# Substitutions in a nanobody modeled against Csm2

Target, the CRISPR system Cms protein Csm2 from an unclassified Planctomycetota bacterium (possibly one domain of it): MSITERITIKEFLDRENNIRPELLDEEAQDIAKKLRDEKITTHQVRRFFDEVKSYKARLDRGEDYKKIKPLIVMLKSKAKYAATKNKKMNIFYEFIGKSIDKIKTEEKEIEKKKFDAFCLFFEAIYGFAELKNT

Starting nanobody (VHH, 122 residues): QVQLVESGGGSVQPGGSLRLSCVVSGYNFIILYMGWFRQVPGKGLEWVSGIFRDDGDTYYADSVKGRFTISQDNAKNTVYLQMNSLKPEDTAMYYCAALMGDEDDDEPYLYWGKGTQVTVSS

Predicted complex (target, then binder):
Amino acid sequence: MSITERITIKEFLDRENNIRPELLDEEAQDIAKKLRDEKITTHQVRRFFDEVKSYKARLDRGEDYKKIKPLIVMLKSKAKYAATKNKKMNIFYEFIGKSIDKIKTEEKEIEKKKFDAFCLFFEAIYGFAELKNT
Amino acid sequence: QVQLVESGGGSVQPGGSLRLSCVVSGYNFIILYMGWFRQVPGKGLEWVSGIFRDDGDTYYADSVKGRFTISQDNAKNTVYLQMNSLKPEDTAMYYCAALMGDEDDDEPYLYWGKGTQVTVSS
């Protein structure tokens, strides 16, 4: 159904390494609409959202990013696995994969900031998709 | 039964090189990710490198970037870690890990090898 539609993810941070406001508004709404249009399963998305929030909480408590990074990387694999089980999840796999690609950078201090931005982006998407109200 | 078997460990002087291998054996599974972790006695596991099986994307810890290269041979369910410019700090037990699931699993699981020792000392 959505094989011709593509997720586009822009940079999370501006040139001063601040979160771009458009990421959390117009861009999150665009992704949320695509998830709703594919009638994606709320249970699987919630599990991913909860997993991402748990990594954020561990970082906020002072855990070293190097311990969280492999878990972030493996989210792409878990999303791929979910998509092999349920084709509706292909659009979500595209979202996760492209997001992780945007987080990946040569500067580790910036990579952590990008992950923080991704967490807020995912939260905004989750809210706009109305997955909590279905 | 799934098994991961590492090989290629050993002793080497600083500046030397080693190549680790990890072979996954078993039946009816989909390998999604393979990676390497290492552990110094009395310390927690440290992630070293990983590779996404579908597209071959590679990932590295900061401590090994530019020195280590992960690669794979999908036909043999094998992952490699080429370790160059080895330092005493790289001394550890190196574990292979694979994230995989079969057709009946709701979630993939991370499976571990038994490890291969790498010692870097003069």

Residues are numbered sequentially along each chain, without an antibody scheme. The site is mostly helical and rich in lysine. The nanobody's CDR1 lies against target Val73, Met74 and Tyr81, its CDR2 meets Lys76, Lys80 and Lys104, and its CDR3 reaches Arg47, Met74, Tyr81 and Lys85.

All structures here are computed, so every effect on binding is a prediction and not a measurement. Each mutant is made from, and compared with, the best design so far, called the incumbent.

## Aspartate 102 to serine

Nanobody Asp102, in CDR3, makes a backbone hydrogen bond to target Tyr81. Serine is predicted to leave binding essentially unchanged, and the incumbent stays. The bond survives, probably because it does not need the side chain, although nanobody Glu107 no longer packs against target Arg47.

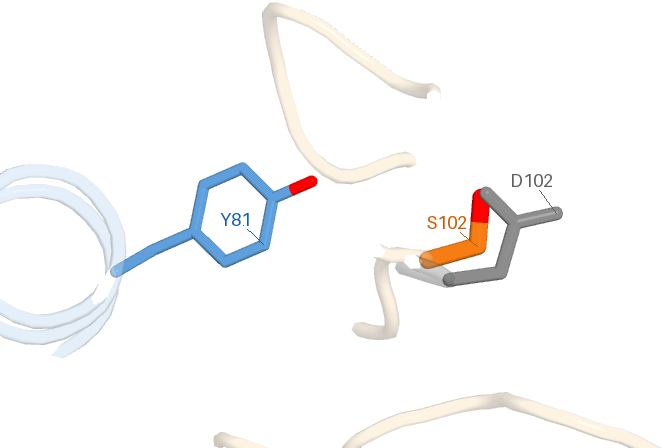
Aspartate 102 to serine beside target Tyr81, with the old side chain gray, the new one orange and target residues blue. Here and below, any dashes link polar atoms that lie close in one sampled model; the text follows the consensus of the predictions, so the two can differ.

## Tyrosine 59 to serine, glutamate 107 to aspartate

Tyr59 in CDR2 rests on target Val73 and Lys104, while Glu107 in CDR3 lies along target Arg47 and forms a salt bridge with it. The pair is predicted to weaken binding greatly, and the mutant cannot be placed reliably. Both side chains shrink, so lost packing or lost reach could be responsible.

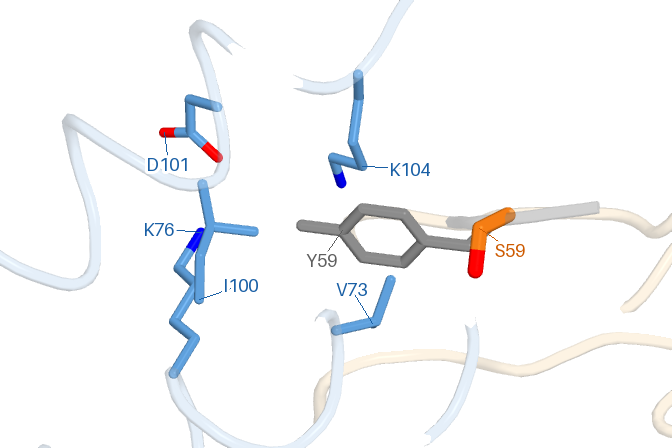
Tyrosine 59 to serine, with target Val73, Lys76, Ile100, Asp101 and Lys104.

## Leucine 99 to tryptophan

Leu99 in CDR3 packs against target Met74. Tryptophan is predicted to impair binding severely, leaving no trustworthy model of the complex. Since both residues are hydrophobic, the likely difficulty is fitting a large, rigid indole into the space of a leucine.

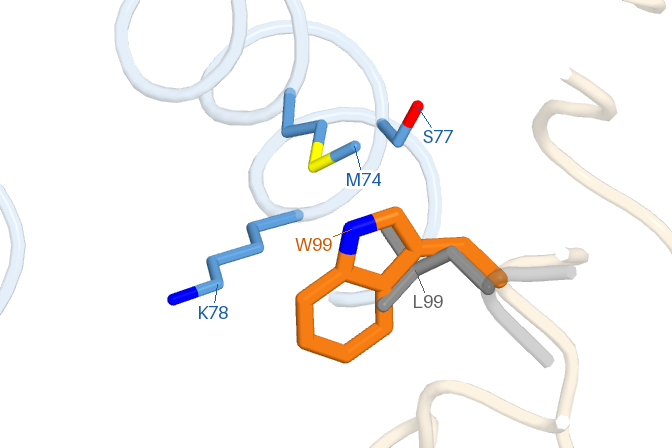
Leucine 99 to tryptophan, with target Met74, Ser77 and Lys78.

## Aspartate 54 to glycine

Asp54 in CDR2 both packs against target Lys80 and pairs with its charge. This substitution is predicted to weaken binding sharply, and the binding mode becomes uncertain. Glycine has no side chain to supply either interaction, and it may also loosen the loop.

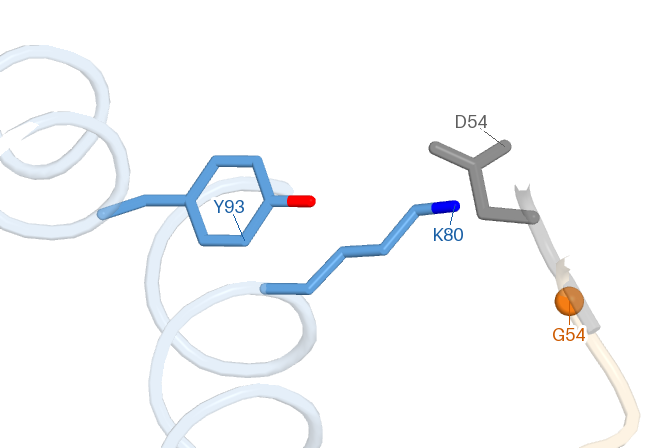
Aspartate 54 to glycine, with target Lys80 and Tyr93.

## Aspartate 57 to phenylalanine

Asp57 in CDR2 forms a salt bridge with target Lys76 but also sits near the like charge of target Asp101. Phenylalanine is predicted to impair binding greatly, with no dependable placement. A bulky nonpolar ring is probably ill suited to a spot between two charged groups.

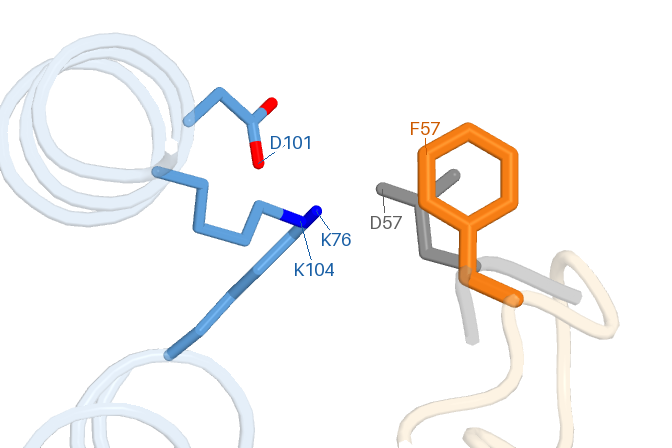
Aspartate 57 to phenylalanine, with target Lys76, Asp101 and Lys104.

## Tyrosine 59 to lysine

The Tyr59 ring, which covers target Val73 and Lys104, is here changed alone. Lysine is predicted to weaken binding severely, and the model settles on no clear arrangement. The substitution removes a flat packing surface and may bring a repulsive charge close to target Lys76 and Lys104.

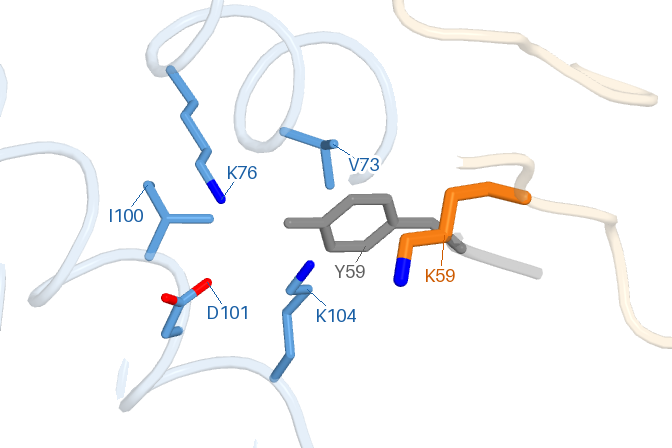
Tyrosine 59 to lysine, with target Val73, Lys76, Ile100, Asp101 and Lys104.

## Leucine 32 to alanine, aspartate 105 to tyrosine

Leu32 in CDR1 leans on target Tyr81, and Asp105 in CDR3 makes backbone hydrogen bonds to target Tyr81 and Lys85. Together the substitutions are predicted to impair binding heavily, and the mutant's position is unresolved. Alanine may leave a gap or tyrosine may crowd the helix, but the effects cannot be separated.

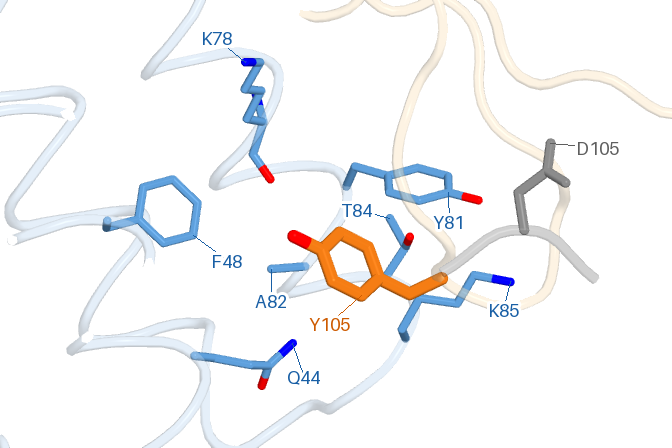
Aspartate 105 to tyrosine, laid onto the earlier design's pose, with target Gln44, Phe48, Lys78, Tyr81, Ala82, Thr84 and Lys85.

## Aspartate 57 to glutamine, threonine 58 to glutamine

Asp57 pairs with target Lys76, and its CDR2 neighbor Thr58 makes a backbone hydrogen bond to target Lys104. The double mutant is predicted to weaken binding greatly and yields no reliable complex. Glutamine may be too long at 57, or losing the branched threonine may disturb the strand.

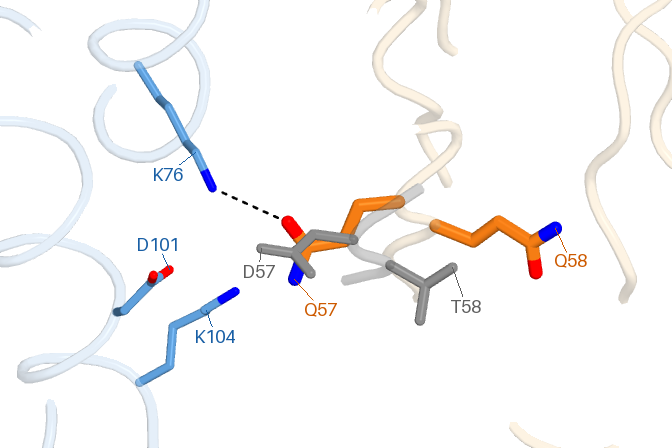
Aspartate 57 and threonine 58 to glutamine, with target Lys76, Asp101 and Lys104.

## Leucine 32 to tyrosine, aspartate 55 to histidine

Leu32 contacts target Tyr81, while Asp55 in CDR2 provides another salt bridge to target Lys76. These changes are predicted to impair binding sharply, leaving the docking in doubt. Added bulk at 32 and lost charge at 55 are both plausible causes.

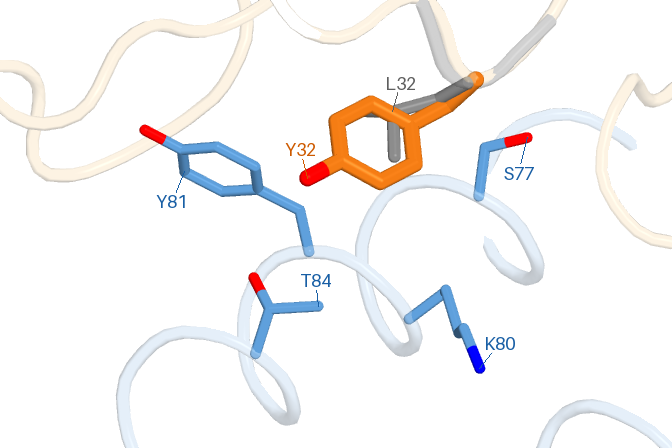
Leucine 32 to tyrosine, with target Ser77, Lys80, Tyr81 and Thr84.

## Aspartate 105 to leucine, aspartate 106 to proline

Asp105 makes backbone hydrogen bonds to target Tyr81 and Lys85, whereas Asp106 only grazes Tyr81. The pair is predicted to strengthen binding, and this mutant becomes the incumbent. Leu105 keeps both bonds, and Pro106 lightly touches target Arg47 and Tyr81.

Contacts at these two positions change too little to explain the gain. Proline may stiffen CDR3, and removing two carboxylates may ease repulsion within this very acidic loop, but neither substitution is tested alone.

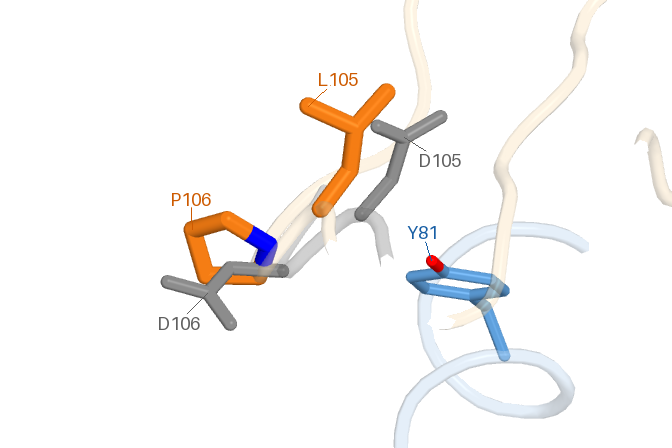
Aspartate 105 to leucine and aspartate 106 to proline, with target Tyr81.

## Tyrosine 59 to phenylalanine, proline 108 to alanine

Tyr59 lies on target Val73 and Lys104, and Pro108 in CDR3 sits against target Tyr81. Though chemically modest, the substitutions are predicted to weaken binding severely, with no credible placement. The missing hydroxyl could matter, as could the loss of proline's packing and backbone restraint.

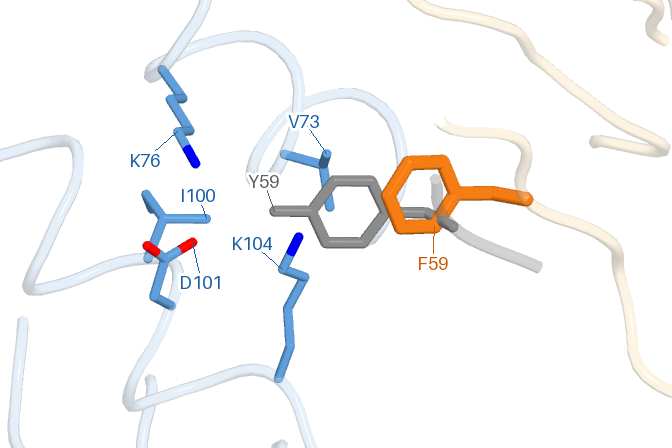
Tyrosine 59 to phenylalanine, with target Val73, Lys76, Ile100, Asp101 and Lys104.

## Aspartate 104 to arginine, proline 108 to arginine

Nanobody Asp104 in CDR3 just brushes target Lys85, and Pro108 packs against target Tyr81. Two arginines are predicted to impair binding greatly, and the complex is poorly defined. They probably face repulsion from this basic surface, and the one at 108 may not fit.

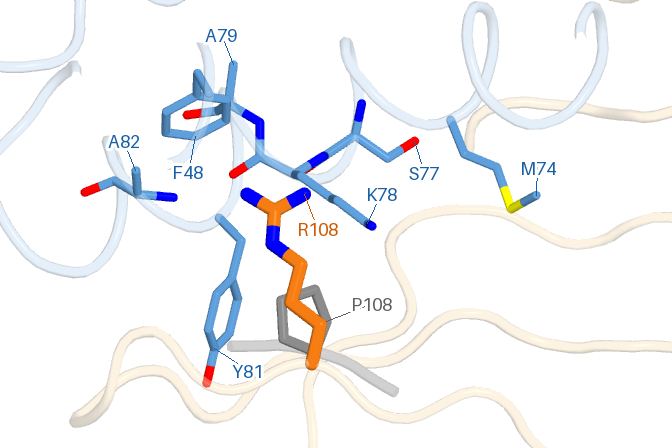
Proline 108 to arginine, laid onto the earlier design's pose, with target Phe48, Met74, Ser77, Lys78, Ala79, Tyr81 and Ala82.

## Aspartate 102 to serine, with Leu105 and Pro106

In the current incumbent, Asp102 makes backbone hydrogen bonds to both target Tyr81 and Lys85. Predicted binding is again about the same with serine, which is not kept. Only the bond to Tyr81 remains, suggesting that the one to Lys85 adds little.

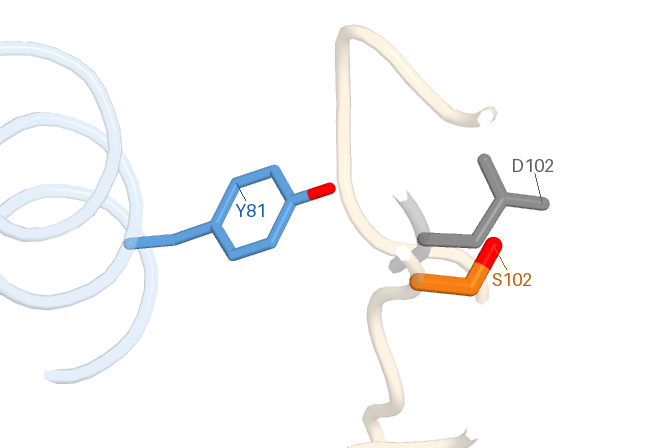
Aspartate 102 to serine, with target Tyr81.

## Leucine 32 to methionine

Leu32 packs against target Tyr81. Methionine makes no appreciable difference to predicted binding, so leucine stays. The new side chain keeps Tyr81 and also reaches target Lys80. A flexible hydrophobic residue of similar size apparently does the same job.

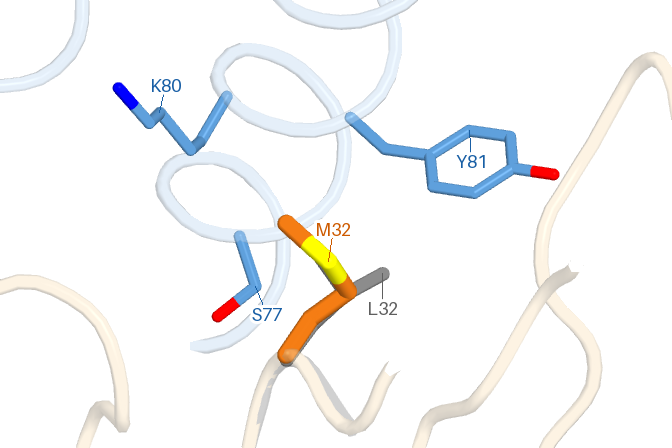
Leucine 32 to methionine, with target Ser77, Lys80 and Tyr81.

## Aspartate 57 to asparagine, aspartate 102 to asparagine

Asp57 lies between target Lys76 and Asp101, and Asp102 makes backbone hydrogen bonds to target Tyr81 and Lys85. The amides are predicted to leave binding much as it is, and are not adopted. Asn102 keeps its bonds, while Asn57 only skims Lys76 and Asp101. Nanobody Tyr59 gains a hydrogen bond to Lys76, and Tyr60 a backbone bond to target Lys69.

These gains and the relieved repulsion may offset the lost salt bridge. Given the phenylalanine and glutamine mutants, position 57 seems to need a small polar residue more than a charge.

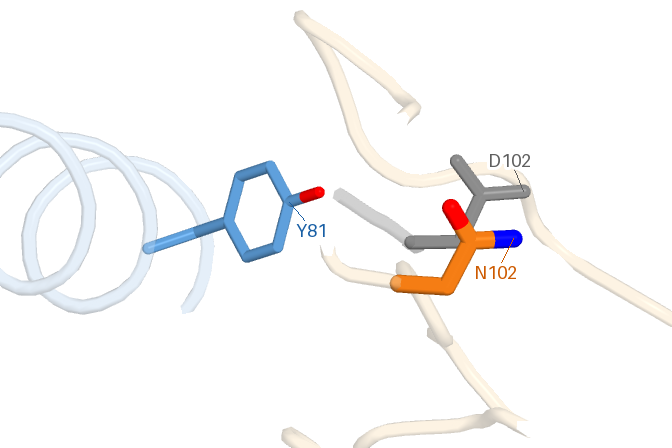
Aspartate 102 to asparagine, with target Tyr81.

## Aspartate 54 to asparagine, leucine 105 to isoleucine

Asp54 packs and forms a salt bridge with target Lys80, and in this incumbent also hydrogen bonds to target Tyr93. Leu105 makes backbone bonds to target Tyr81 and Lys85. The combination is predicted to weaken binding greatly.

Asn54 retains only faint contact with its partners, and Ile105 loses the bond to Lys85. A need for the carboxylate at 54 would fit the glycine result too, although isoleucine's branching near the backbone may contribute.

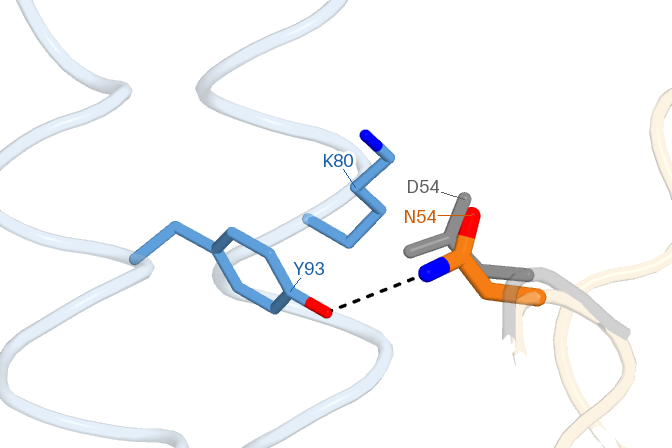
Aspartate 54 to asparagine, with target Lys80 and Tyr93.

## Phenylalanine 52 to threonine

Phe52 in CDR2 packs against target Lys76 in the incumbent. Threonine is predicted to improve binding, and the mutant takes over as incumbent. Thr52 itself touches target Val73, Lys76 and Ser77 only lightly, but nanobody Leu32 gains a backbone hydrogen bond to Ser77 and Tyr59 a hydrogen bond to Lys76. Removing the ring may let its neighbors settle closer to the helix.

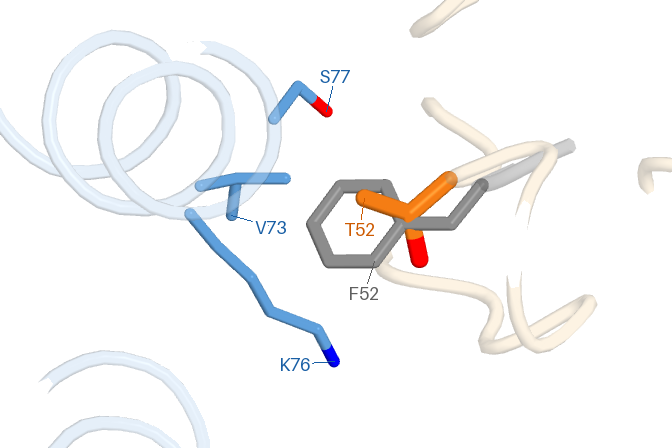
Phenylalanine 52 to threonine, with target Val73, Lys76 and Ser77.

## Aspartate 57 to asparagine, aspartate 102 to asparagine, with Thr52

Asp57 still bridges to target Lys76 near Asp101, and Asp102 keeps its backbone bonds to target Tyr81 and Lys85. Once more, predicted binding hardly changes and the incumbent stands. Asn57 now hydrogen bonds to Asp101, Asn102 preserves both bonds, and Thr52 packs against Lys76. However, nanobody Asp55 now lies near the like charge of Asp101, so gains and losses may cancel.

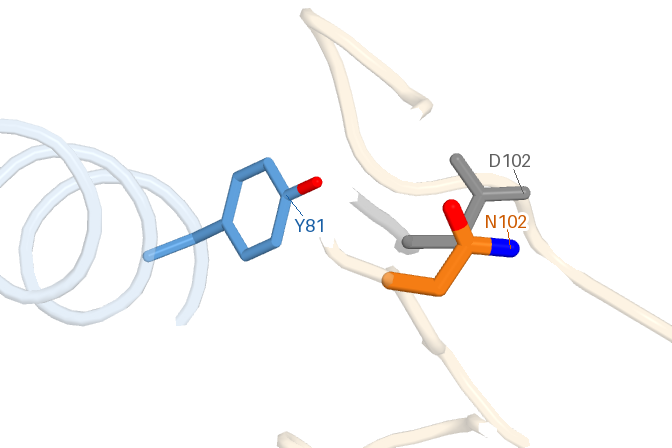
Aspartate 102 to asparagine, with target Tyr81.

## The final design

The best design carries phenylalanine 52 to threonine, aspartate 105 to leucine and aspartate 106 to proline. It is predicted to bind far more strongly than the starting nanobody, and its interface is modeled with confidence.

Final sequence: QVQLVESGGGSVQPGGSLRLSCVVSGYNFIILYMGWFRQVPGKGLEWVSGITRDDGDTYYADSVKGRFTISQDNAKNTVYLQMNSLKPEDTAMYYCAALMGDEDLPEPYLYWGKGTQVTVSS

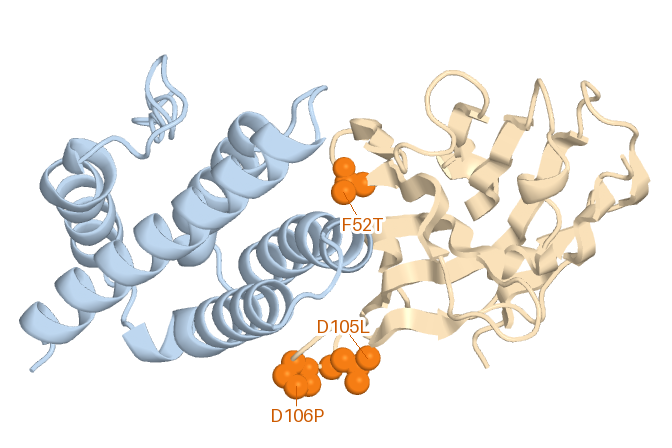
The whole final complex, with the target pale blue, the nanobody pale orange and side chains that differ from the start as orange spheres.

## What the target wants from a binder

The predictions favor hydrophobic cover for target Lys69, Pro70, Val73 and Met74, supplied by nanobody Tyr33, Trp47, Tyr59, Leu99 and Leu110. Target Tyr81 is packed by Pro108 and a medium-sized hydrophobic residue at 32, either leucine or methionine.

Around this patch, they favor keeping nanobody Asp54 at target Lys80 and Tyr93, Asp55 at Lys76, and Glu107 at Arg47, although the last two are changed only in pairs. Position 57 accepts aspartate or asparagine, and position 52 does better with threonine than phenylalanine. CDR3 holds target Tyr81 and Lys85 largely through backbone hydrogen bonds, so 102 tolerates small polar residues and 105 and 106 do well as leucine and proline together.

The predictions disfavor large rings at 57 and 99, removal of the Asp54 side chain, and replacement of Tyr59. Mutants that add lysine or arginine facing this already basic site also fare poorly.